Researcher: How does a binder grip a surface where acidic side chains lie among aromatic and aliphatic ones? It has to cover greasy patches without stranding charges away from water. That is the problem at this site on a DUF2513 domain-containing protein from Pseudomonas.

The target sequence is: MKRDMKLVFEILVFIETCVTDIGPAYYEIAQEIGIKRGALDSGDAEEALLEEIVYHLDMLVGGGKISKYEREPNAEQTDETFYQLTWDGHDLLDSMRQVVSIR

The starting minibinder, 77 residues long, is: HKRPVGQMTAAERKKARIIVRQVAERQAKRMGIPPLSEDVQAELAEQLLEVYDEVPDDLLHLQALKIFNRYIARALQ

Predicted complex (target, then binder):
């Protein structure tokens, strides 16, 4: 699977705009991008997008651009994974915005 | 083939209620609106249970969010 820098930009923007300290959950990222691309509830297109999002989230974590917090289940909550921008992730997003704004 | 909702176990019903509560509370906070009532959350959890057998476990939160957003969209009409 190939890096999609447009998808990377969309992911980083959404993580930055989330109002919580721990950042958005995976399912929030998936819905935001799915709505913007018109892929939600679209069968194969939704499945393909979800696979792309997981791939890019894993790669961004491995590359040190985002960090991952996994909440453990208990009687009052299910497990969830949340994502935060690292310093390097902010730098990457800022550099991508500078390129877009010149155009 | 999916089970009727009446055949769901107590554990499954509790899990669906927890997922809906977590999703609804996070989204209400993000939207700046009051939390949904317990009655509305129970209705959304029933909708999640209707598709419970068809949705992979790791996508139940996404499904709950879809259900929440359809509810909100109707409420805003």
């Amino acid at each position: 699977m190939k890096r999609d820098m447009k998808l990377v930009f969309e992911i980083l923007v959404f993580i930055e705009t989330c109002v919580t300290d721990i950042g958005p959950a995976y399912y929030e990222i998936a819905q935001e991008i799915g709505i913007k691309r018109g892929a939600l509830d679209s069968g194969d297109a939704e499945e393909a997008l979800l696979e792309e999002i997981v791939y890019h989230l894993d790669m961004l974590v491995g590359g040190g651009k985002i960090s991952k917090y996994e909440r453990e289940p208990n009687a009052e909550q299910t497990d969830e994974t949340f994502y935060q921008l690292t310093w390097d992730g902010h730098d990457l997003l800022d550099s991508m915005r500078q390129v877009v704004s010149i155009r | 083939h999916k089970r009727p909702v009446g055949q769901m176990t107590a554990a499954e019903r509790k899990k669906a209620r927890i997922i809906v509560r977590q999703v609804a509370e996070r989204q209400a906070k993000r939207m700046g609106i009051p939390p949904l009532s317990e009655d509305v959350q129970a209705e959304l959890a029933e909708q999640l249970l209707e598709v419970y057998d068809e949705v992979p476990d790791d996508l139940l939160h996404l499904q709950a969010l879809k259900i929440f957003n359809r509810y909100i969209a109707r409420a805003l009409q």

Modeller: Every structure and binding outcome here is predicted, not measured.

Researcher: Is binding to the target enhanced by N69V, in the binder's third helix?

Modeller: Yes, predicted binding is enhanced, and this mutant becomes the current lead. Asn69 hydrogen-bonds to target Gln31, whereas valine only grazes it. Binder Ile19 also loses contact with target Thr78, and binder Lys66 gives up its packing and salt bridge with target Asp41. These losses don't explain the gain.

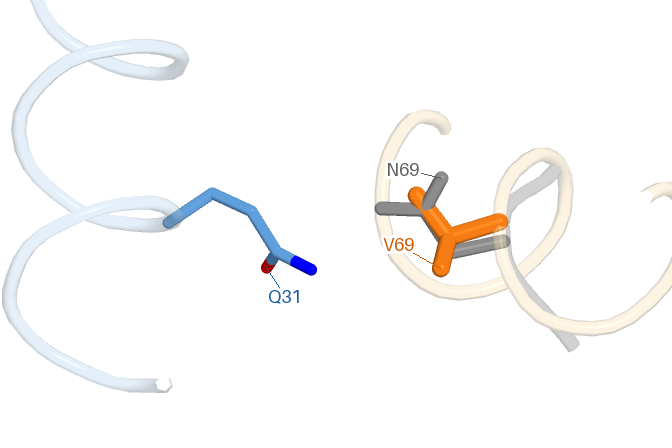
N69V beside target Gln31, with the old side chain gray, the new one orange and the target residue blue. These views use one predicted model apiece and draw its polar contacts as dashes; the text follows the consensus of the predictions, so the two can differ.

Researcher: With A10P in the first helix, does the binder still hold onto the target as well as before?

Modeller: Yes, just as well in the prediction, and the current lead stays. Neither alanine nor proline has a steady target partner here. Binder Arg30 trades target Thr20 for Phe14, and binder Arg26 stops packing against target Glu28, with no evident net effect.

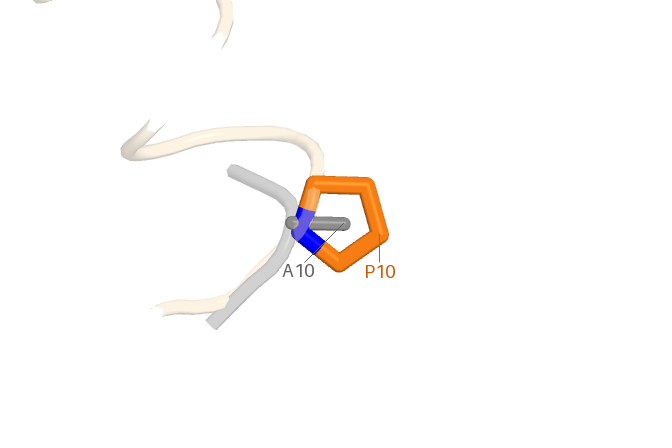
A10P, with no target residue near enough to draw.

Researcher: Tell me whether P4S improves affinity for the target.

Modeller: No, predicted affinity is steady, so the edit is not kept. This loop position makes no lasting target contact as proline or serine, although binder Arg30 picks up a contact with target Phe14.

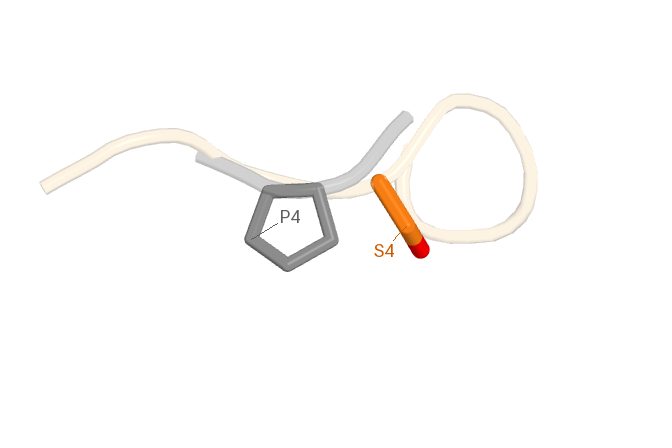
P4S, with no target residue within drawing range.

Researcher: What's the likely effect of K66R, in the third helix?

Modeller: Likely a large loss in binding. Lys66 lies against target Leu40, hydrogen-bonds to Ser42 and forms a salt bridge with Glu46. Arginine keeps that bridge and adds one to target Asp41, but leaves Leu40 and Ser42. Positive charge alone seems insufficient, and the broad guanidinium group may fit less well than lysine's slender tip.

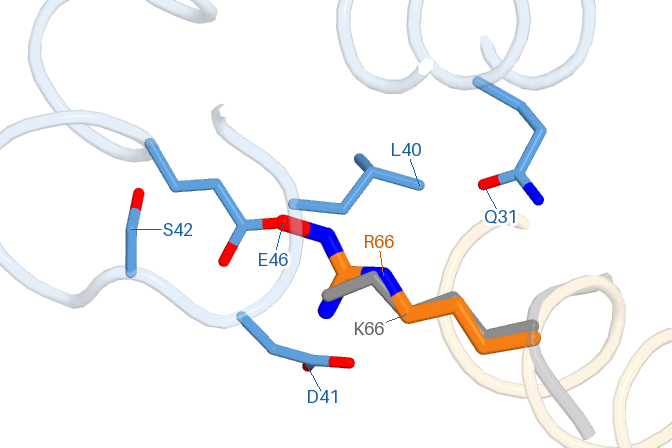
K66R among target Gln31, Leu40, Asp41, Ser42 and Glu46.

Researcher: Is binding enhanced by R30S, in the first helix?

Modeller: No, predicted binding is greatly diminished. Arg30 rests against target Thr20 and Glu28 and pairs with the latter's charge. The serine mutant cannot be placed reliably on the target, so its contacts are unknown. Presumably serine lacks the reach or the charge that this spot calls for.

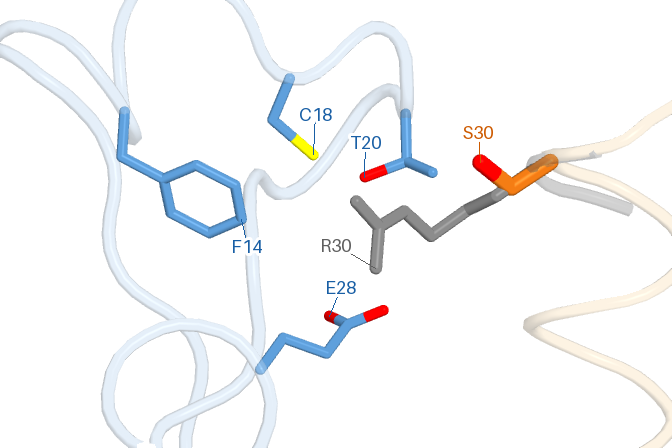
R30S with target Phe14, Cys18, Thr20 and Glu28.

Researcher: One helical turn earlier, does the R26L mutant hold on as well as the current lead?

Modeller: No, it is predicted to hold on far less well. Arg26 hydrogen-bonds to target Thr20 and the Gly23 backbone, lies against Phe82 and makes a salt bridge with Glu28. With leucine, no dependable binding arrangement emerges, plausibly because a hydrocarbon side chain can replace none of those polar bonds.

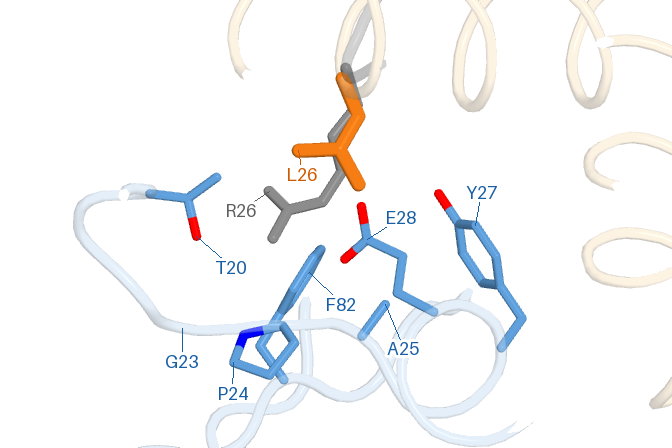
R26L laid onto the earlier design's pose, near target Thr20, Gly23, Glu28 and Phe82.

Researcher: Does A28E, also in the first helix, improve affinity?

Modeller: Yes, predicted affinity improves, making A28E/N69V the current lead. Neither alanine nor glutamate at binder position 28 touches the target steadily. Elsewhere, binder Arg30 gains packing with target Phe14 and binder His61 with target Thr78, while binder Arg26 and Arg30 stop packing against target Thr20. The benefit may be indirect, and the contacts don't establish its cause.

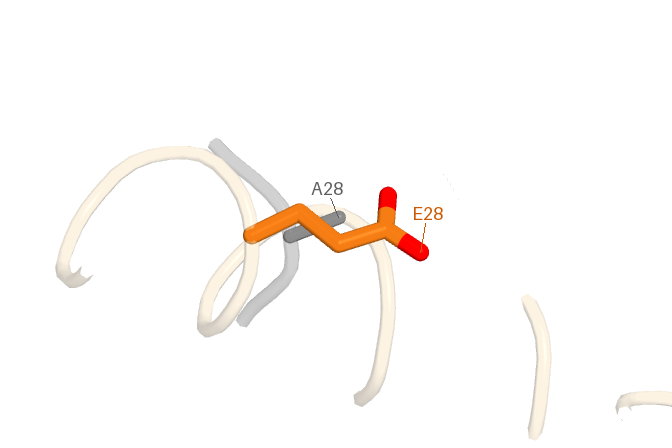
A28E, with no target residue close enough to show.

Researcher: What's the likely effect of L59Y, in the loop before the third helix?

Modeller: Likely a loss in binding. Leucine and tyrosine both sit against target Leu50, but the mutant lacks the hydrogen bond from binder His61 to target Glu80. The larger, rigid ring finds no new partner and may nudge the neighbouring helix.

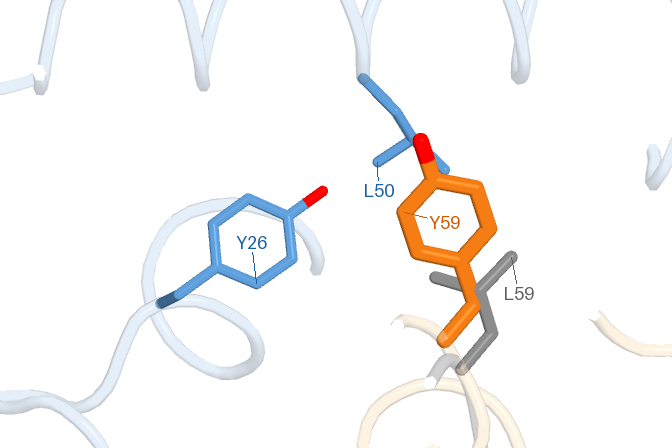
L59Y beside target Tyr26 and Leu50.

Researcher: Is binding enhanced by K66D?

Modeller: No, it is sharply diminished in the prediction. In the current lead, Lys66 leans on target Leu40 and pairs with Glu46. Aspartate does neither and merely brushes target Gln31. It is probably too short for that packing, and its charge would repel Glu46. Both replacements tried here lose Leu40, which suggests that shape matters alongside charge.

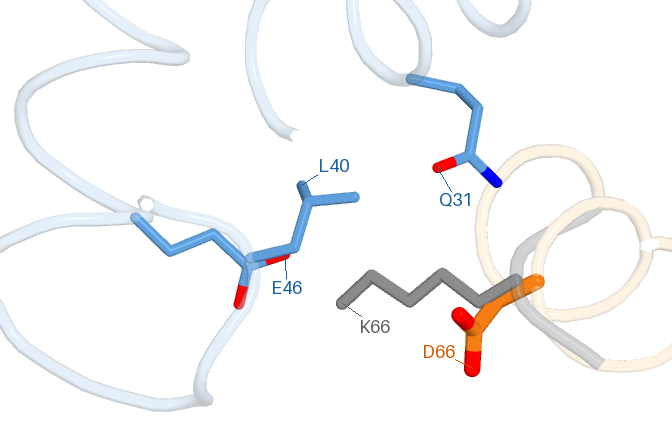
K66D with target Gln31, Leu40 and Glu46.

Researcher: Does the R26Q mutant still hold onto the target as well as before?

Modeller: No, its modelled hold is much weaker. Arg26 engages target Thr20, Gly23, Glu28 and Phe82, despite the nearby positive charge of target Arg71. The glutamine mutant has no trustworthy placement. Glutamine can donate hydrogen bonds but is shorter and neutral, so polarity alone apparently cannot stand in for arginine.

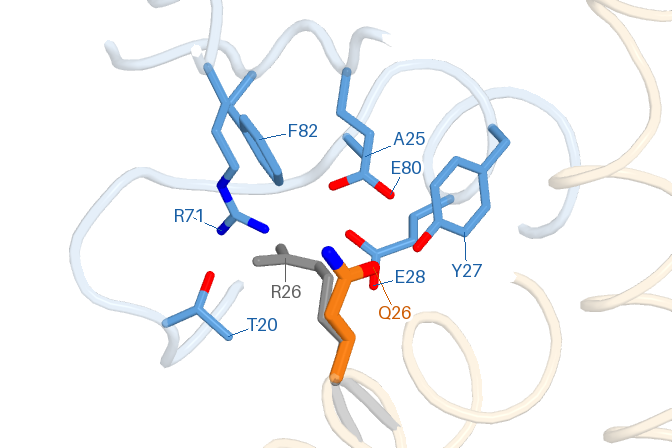
R26Q laid onto the earlier design's pose, near target Thr20, Glu28, Arg71 and Phe82.

Researcher: Tell me whether V23T, in the first helix, improves affinity.

Modeller: No, computed affinity drops steeply. Threonine meets target Tyr27 as valine does, while binder Arg30 loses its salt bridge to target Glu28. Threonine is nearly valine's shape, with a hydroxyl replacing a methyl, so the likely cost is pulling that hydroxyl out of water to sit against an aromatic ring.

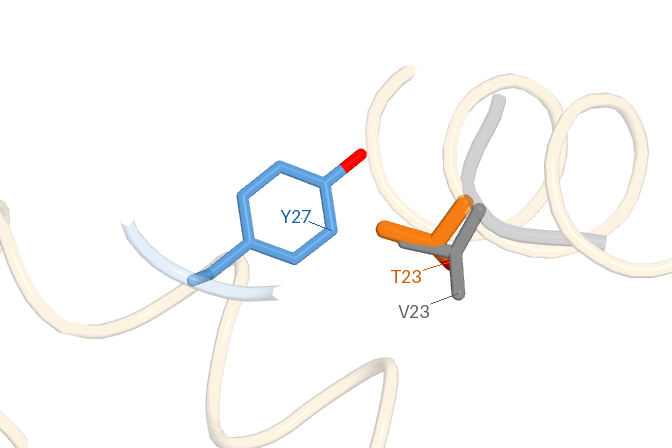
V23T beside target Tyr27.

Researcher: What's the likely effect of L62Q, in the third helix?

Modeller: Likely a heavy loss in binding. Leu62 nestles among target Tyr27, Ala30, Gln31 and Leu50, whereas glutamine only skims that area. Binder His61 loses packing with target Thr78, and binder Lys66 leaves target Leu40 and gains a salt bridge to Asp41. A polar amide seems a poor match for this largely nonpolar patch.

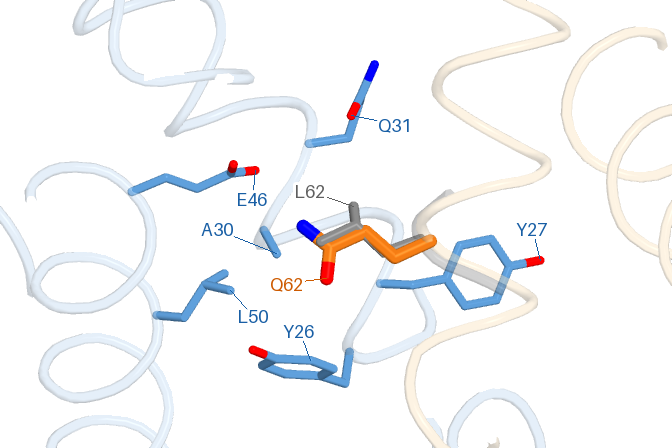
L62Q among target Tyr27, Ala30, Gln31, Glu46 and Leu50.

Researcher: Is binding enhanced by L65E, a turn further along?

Modeller: No, it is expected to be greatly diminished. Leu65 fits against target Tyr27, Glu28 and Gln31, and the mutant yields no convincing complex. Glutamate would remove nonpolar surface and bring a negative charge beside target Glu28, and either change could be costly.

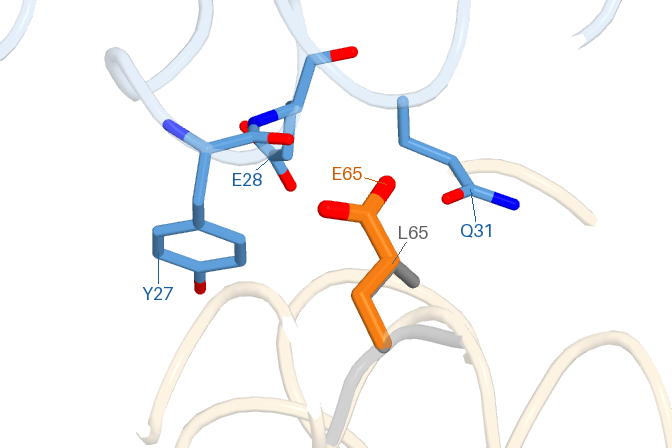
L65E laid onto the earlier design's pose, with target Tyr27, Glu28 and Gln31.

Researcher: Does the R26N mutant hold on as well as the current lead?

Modeller: No, it is predicted to hold on less well. Asparagine swaps arginine's network around target Thr20, Gly23, Glu28 and Phe82 for a hydrogen bond to Tyr27. Target Glu80 bonds to binder Gln22 instead of His61, and binder Lys66 gains a salt bridge to target Asp41. These new contacts may explain why the loss is milder than with leucine or glutamine.

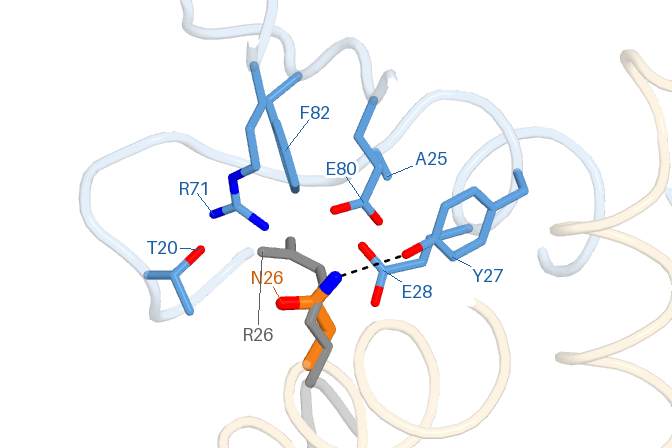
R26N with target Thr20, Tyr27, Glu28, Glu80 and Phe82.

Researcher: Does D39E, in the second helix, improve affinity?

Modeller: No, modelled affinity is steady, and the current lead stands. The edit lengthens an acidic side chain that has no stable target contact in either form, and the interface is unchanged.

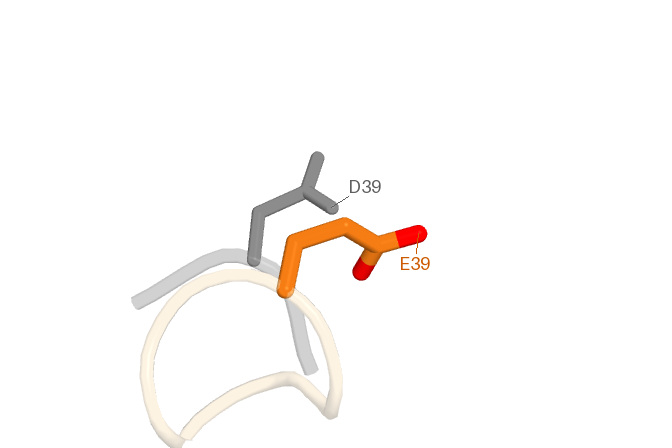
D39E, with no target residue near enough to draw.

Researcher: What's the likely effect of L65I?

Modeller: Likely a large loss in binding. Where leucine sits against target Tyr27, Glu28 and Gln31, isoleucine leaves the binder's placement uncertain. It has the same size and is also nonpolar, but branches closer to the backbone. Together with L65E, this suggests that the position depends on leucine's particular shape.

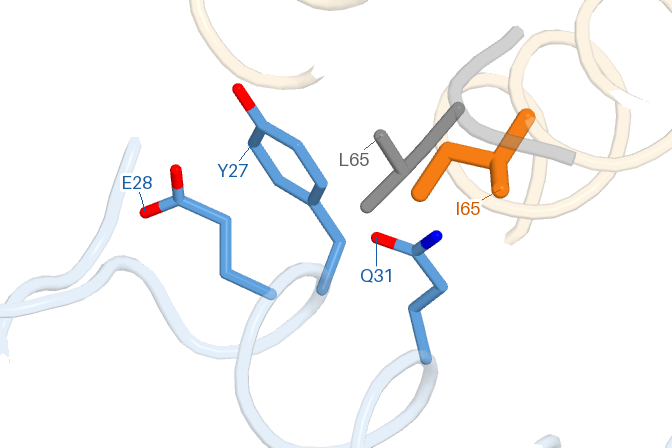
L65I with target Tyr27, Glu28 and Gln31.

Researcher: Is binding enhanced by Q22E, in the first helix?

Modeller: Yes, predicted binding is enhanced, and Q22E/A28E/N69V becomes the current lead. Gln22 simply rests against target Gln77. Glutamate keeps that contact, forms a salt bridge with target Arg71, and hydrogen-bonds to the side chain and backbone of Thr78. This apparently outweighs what is lost: binder Arg30's salt bridge to target Glu28, binder His61's hydrogen bond to target Glu80, and binder Leu62's contact with target Tyr27. Even an acidic surface can offer a carboxylate a local partner.

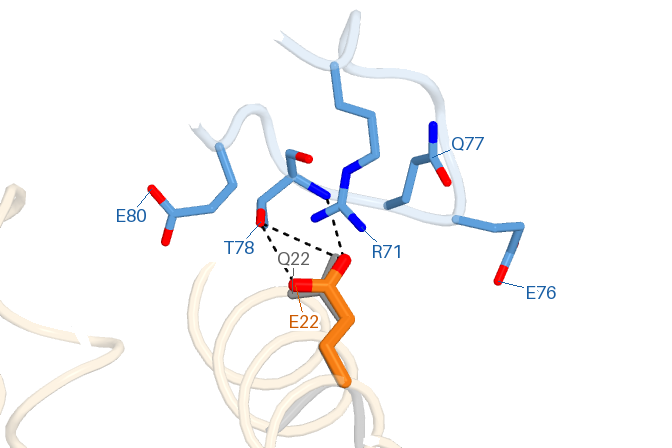
Q22E among target Arg71, Glu76, Gln77, Thr78 and Glu80.

Researcher: With D39A, does the binder still hold on as well as before?

Modeller: Yes, just as well by prediction, so the edit is not carried forward. Neither aspartate nor alanine engages the target, and the charge at this second-helix position seems to matter little.

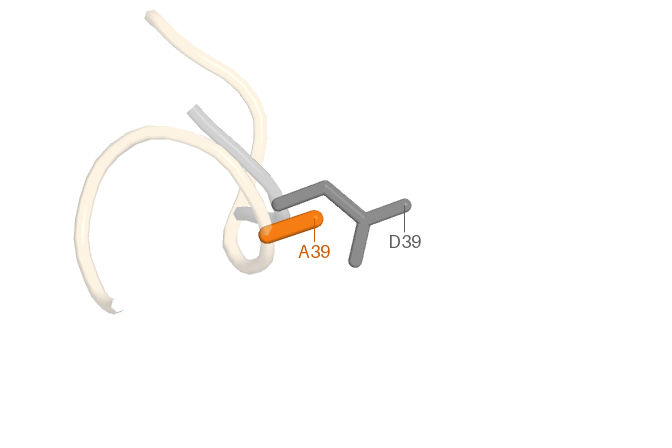
D39A, with no target residue close enough to show.

Researcher: Tell me whether P4S improves affinity when made on the current lead.

Modeller: No, predicted affinity is again steady, and proline stays. Neither residue gives this loop a persistent target contact, and this time nothing shifts elsewhere.

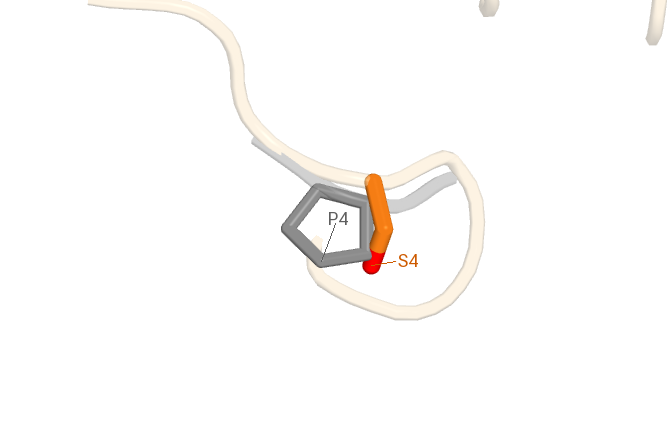
P4S, with no target residue within drawing range.

Researcher: Which design comes out best overall?

Modeller: Q22E/A28E/N69V, which is predicted to bind far better than the starting design and has a confidently modelled interface.

Its sequence is: HKRPVGQMTAAERKKARIIVREVAERQEKRMGIPPLSEDVQAELAEQLLEVYDEVPDDLLHLQALKIFVRYIARALQ

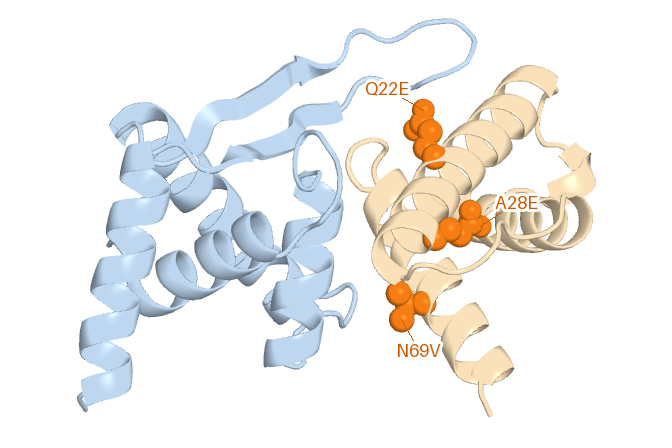
The whole final complex, with the target pale blue, the binder pale orange and the Q22E/A28E/N69V side chains as orange spheres.

Researcher: So what does this target want from a binder?

Modeller: The predictions favor closely fitted nonpolar side chains flanked by well-placed charges, mainly on the first and third helices. Binder Val23 and Leu65 cover target Tyr27, while binder Leu59 and Leu62 meet target Leu50. Long basic side chains suit the surroundings: binder Arg26 for target Thr20, Gly23, Glu28 and Phe82, binder Arg30 against target Phe14, and binder Lys66 for target Leu40, Ser42 and Glu46. Binder position 22 does better with glutamate, which reaches target Arg71 and Thr78.

Glutamate at binder position 28 and valine at 69 are also favored, for reasons the contacts leave open. Binder Ile18, Arg21, Gln27, Lys29 and His61 touch the target too, but no mutant tests them. The edits at binder positions 4, 10 and 39, off the interface, make little difference.

The predictions argue against shortening or neutralizing binder Arg26 and Arg30, reversing the charge at 66, putting polar groups at 23, 62 or 65, and placing a bulky ring at 59. Even lysine to arginine at 66 and leucine to isoleucine at 65 carry large predicted costs, so match each side chain's shape as well as its chemical class.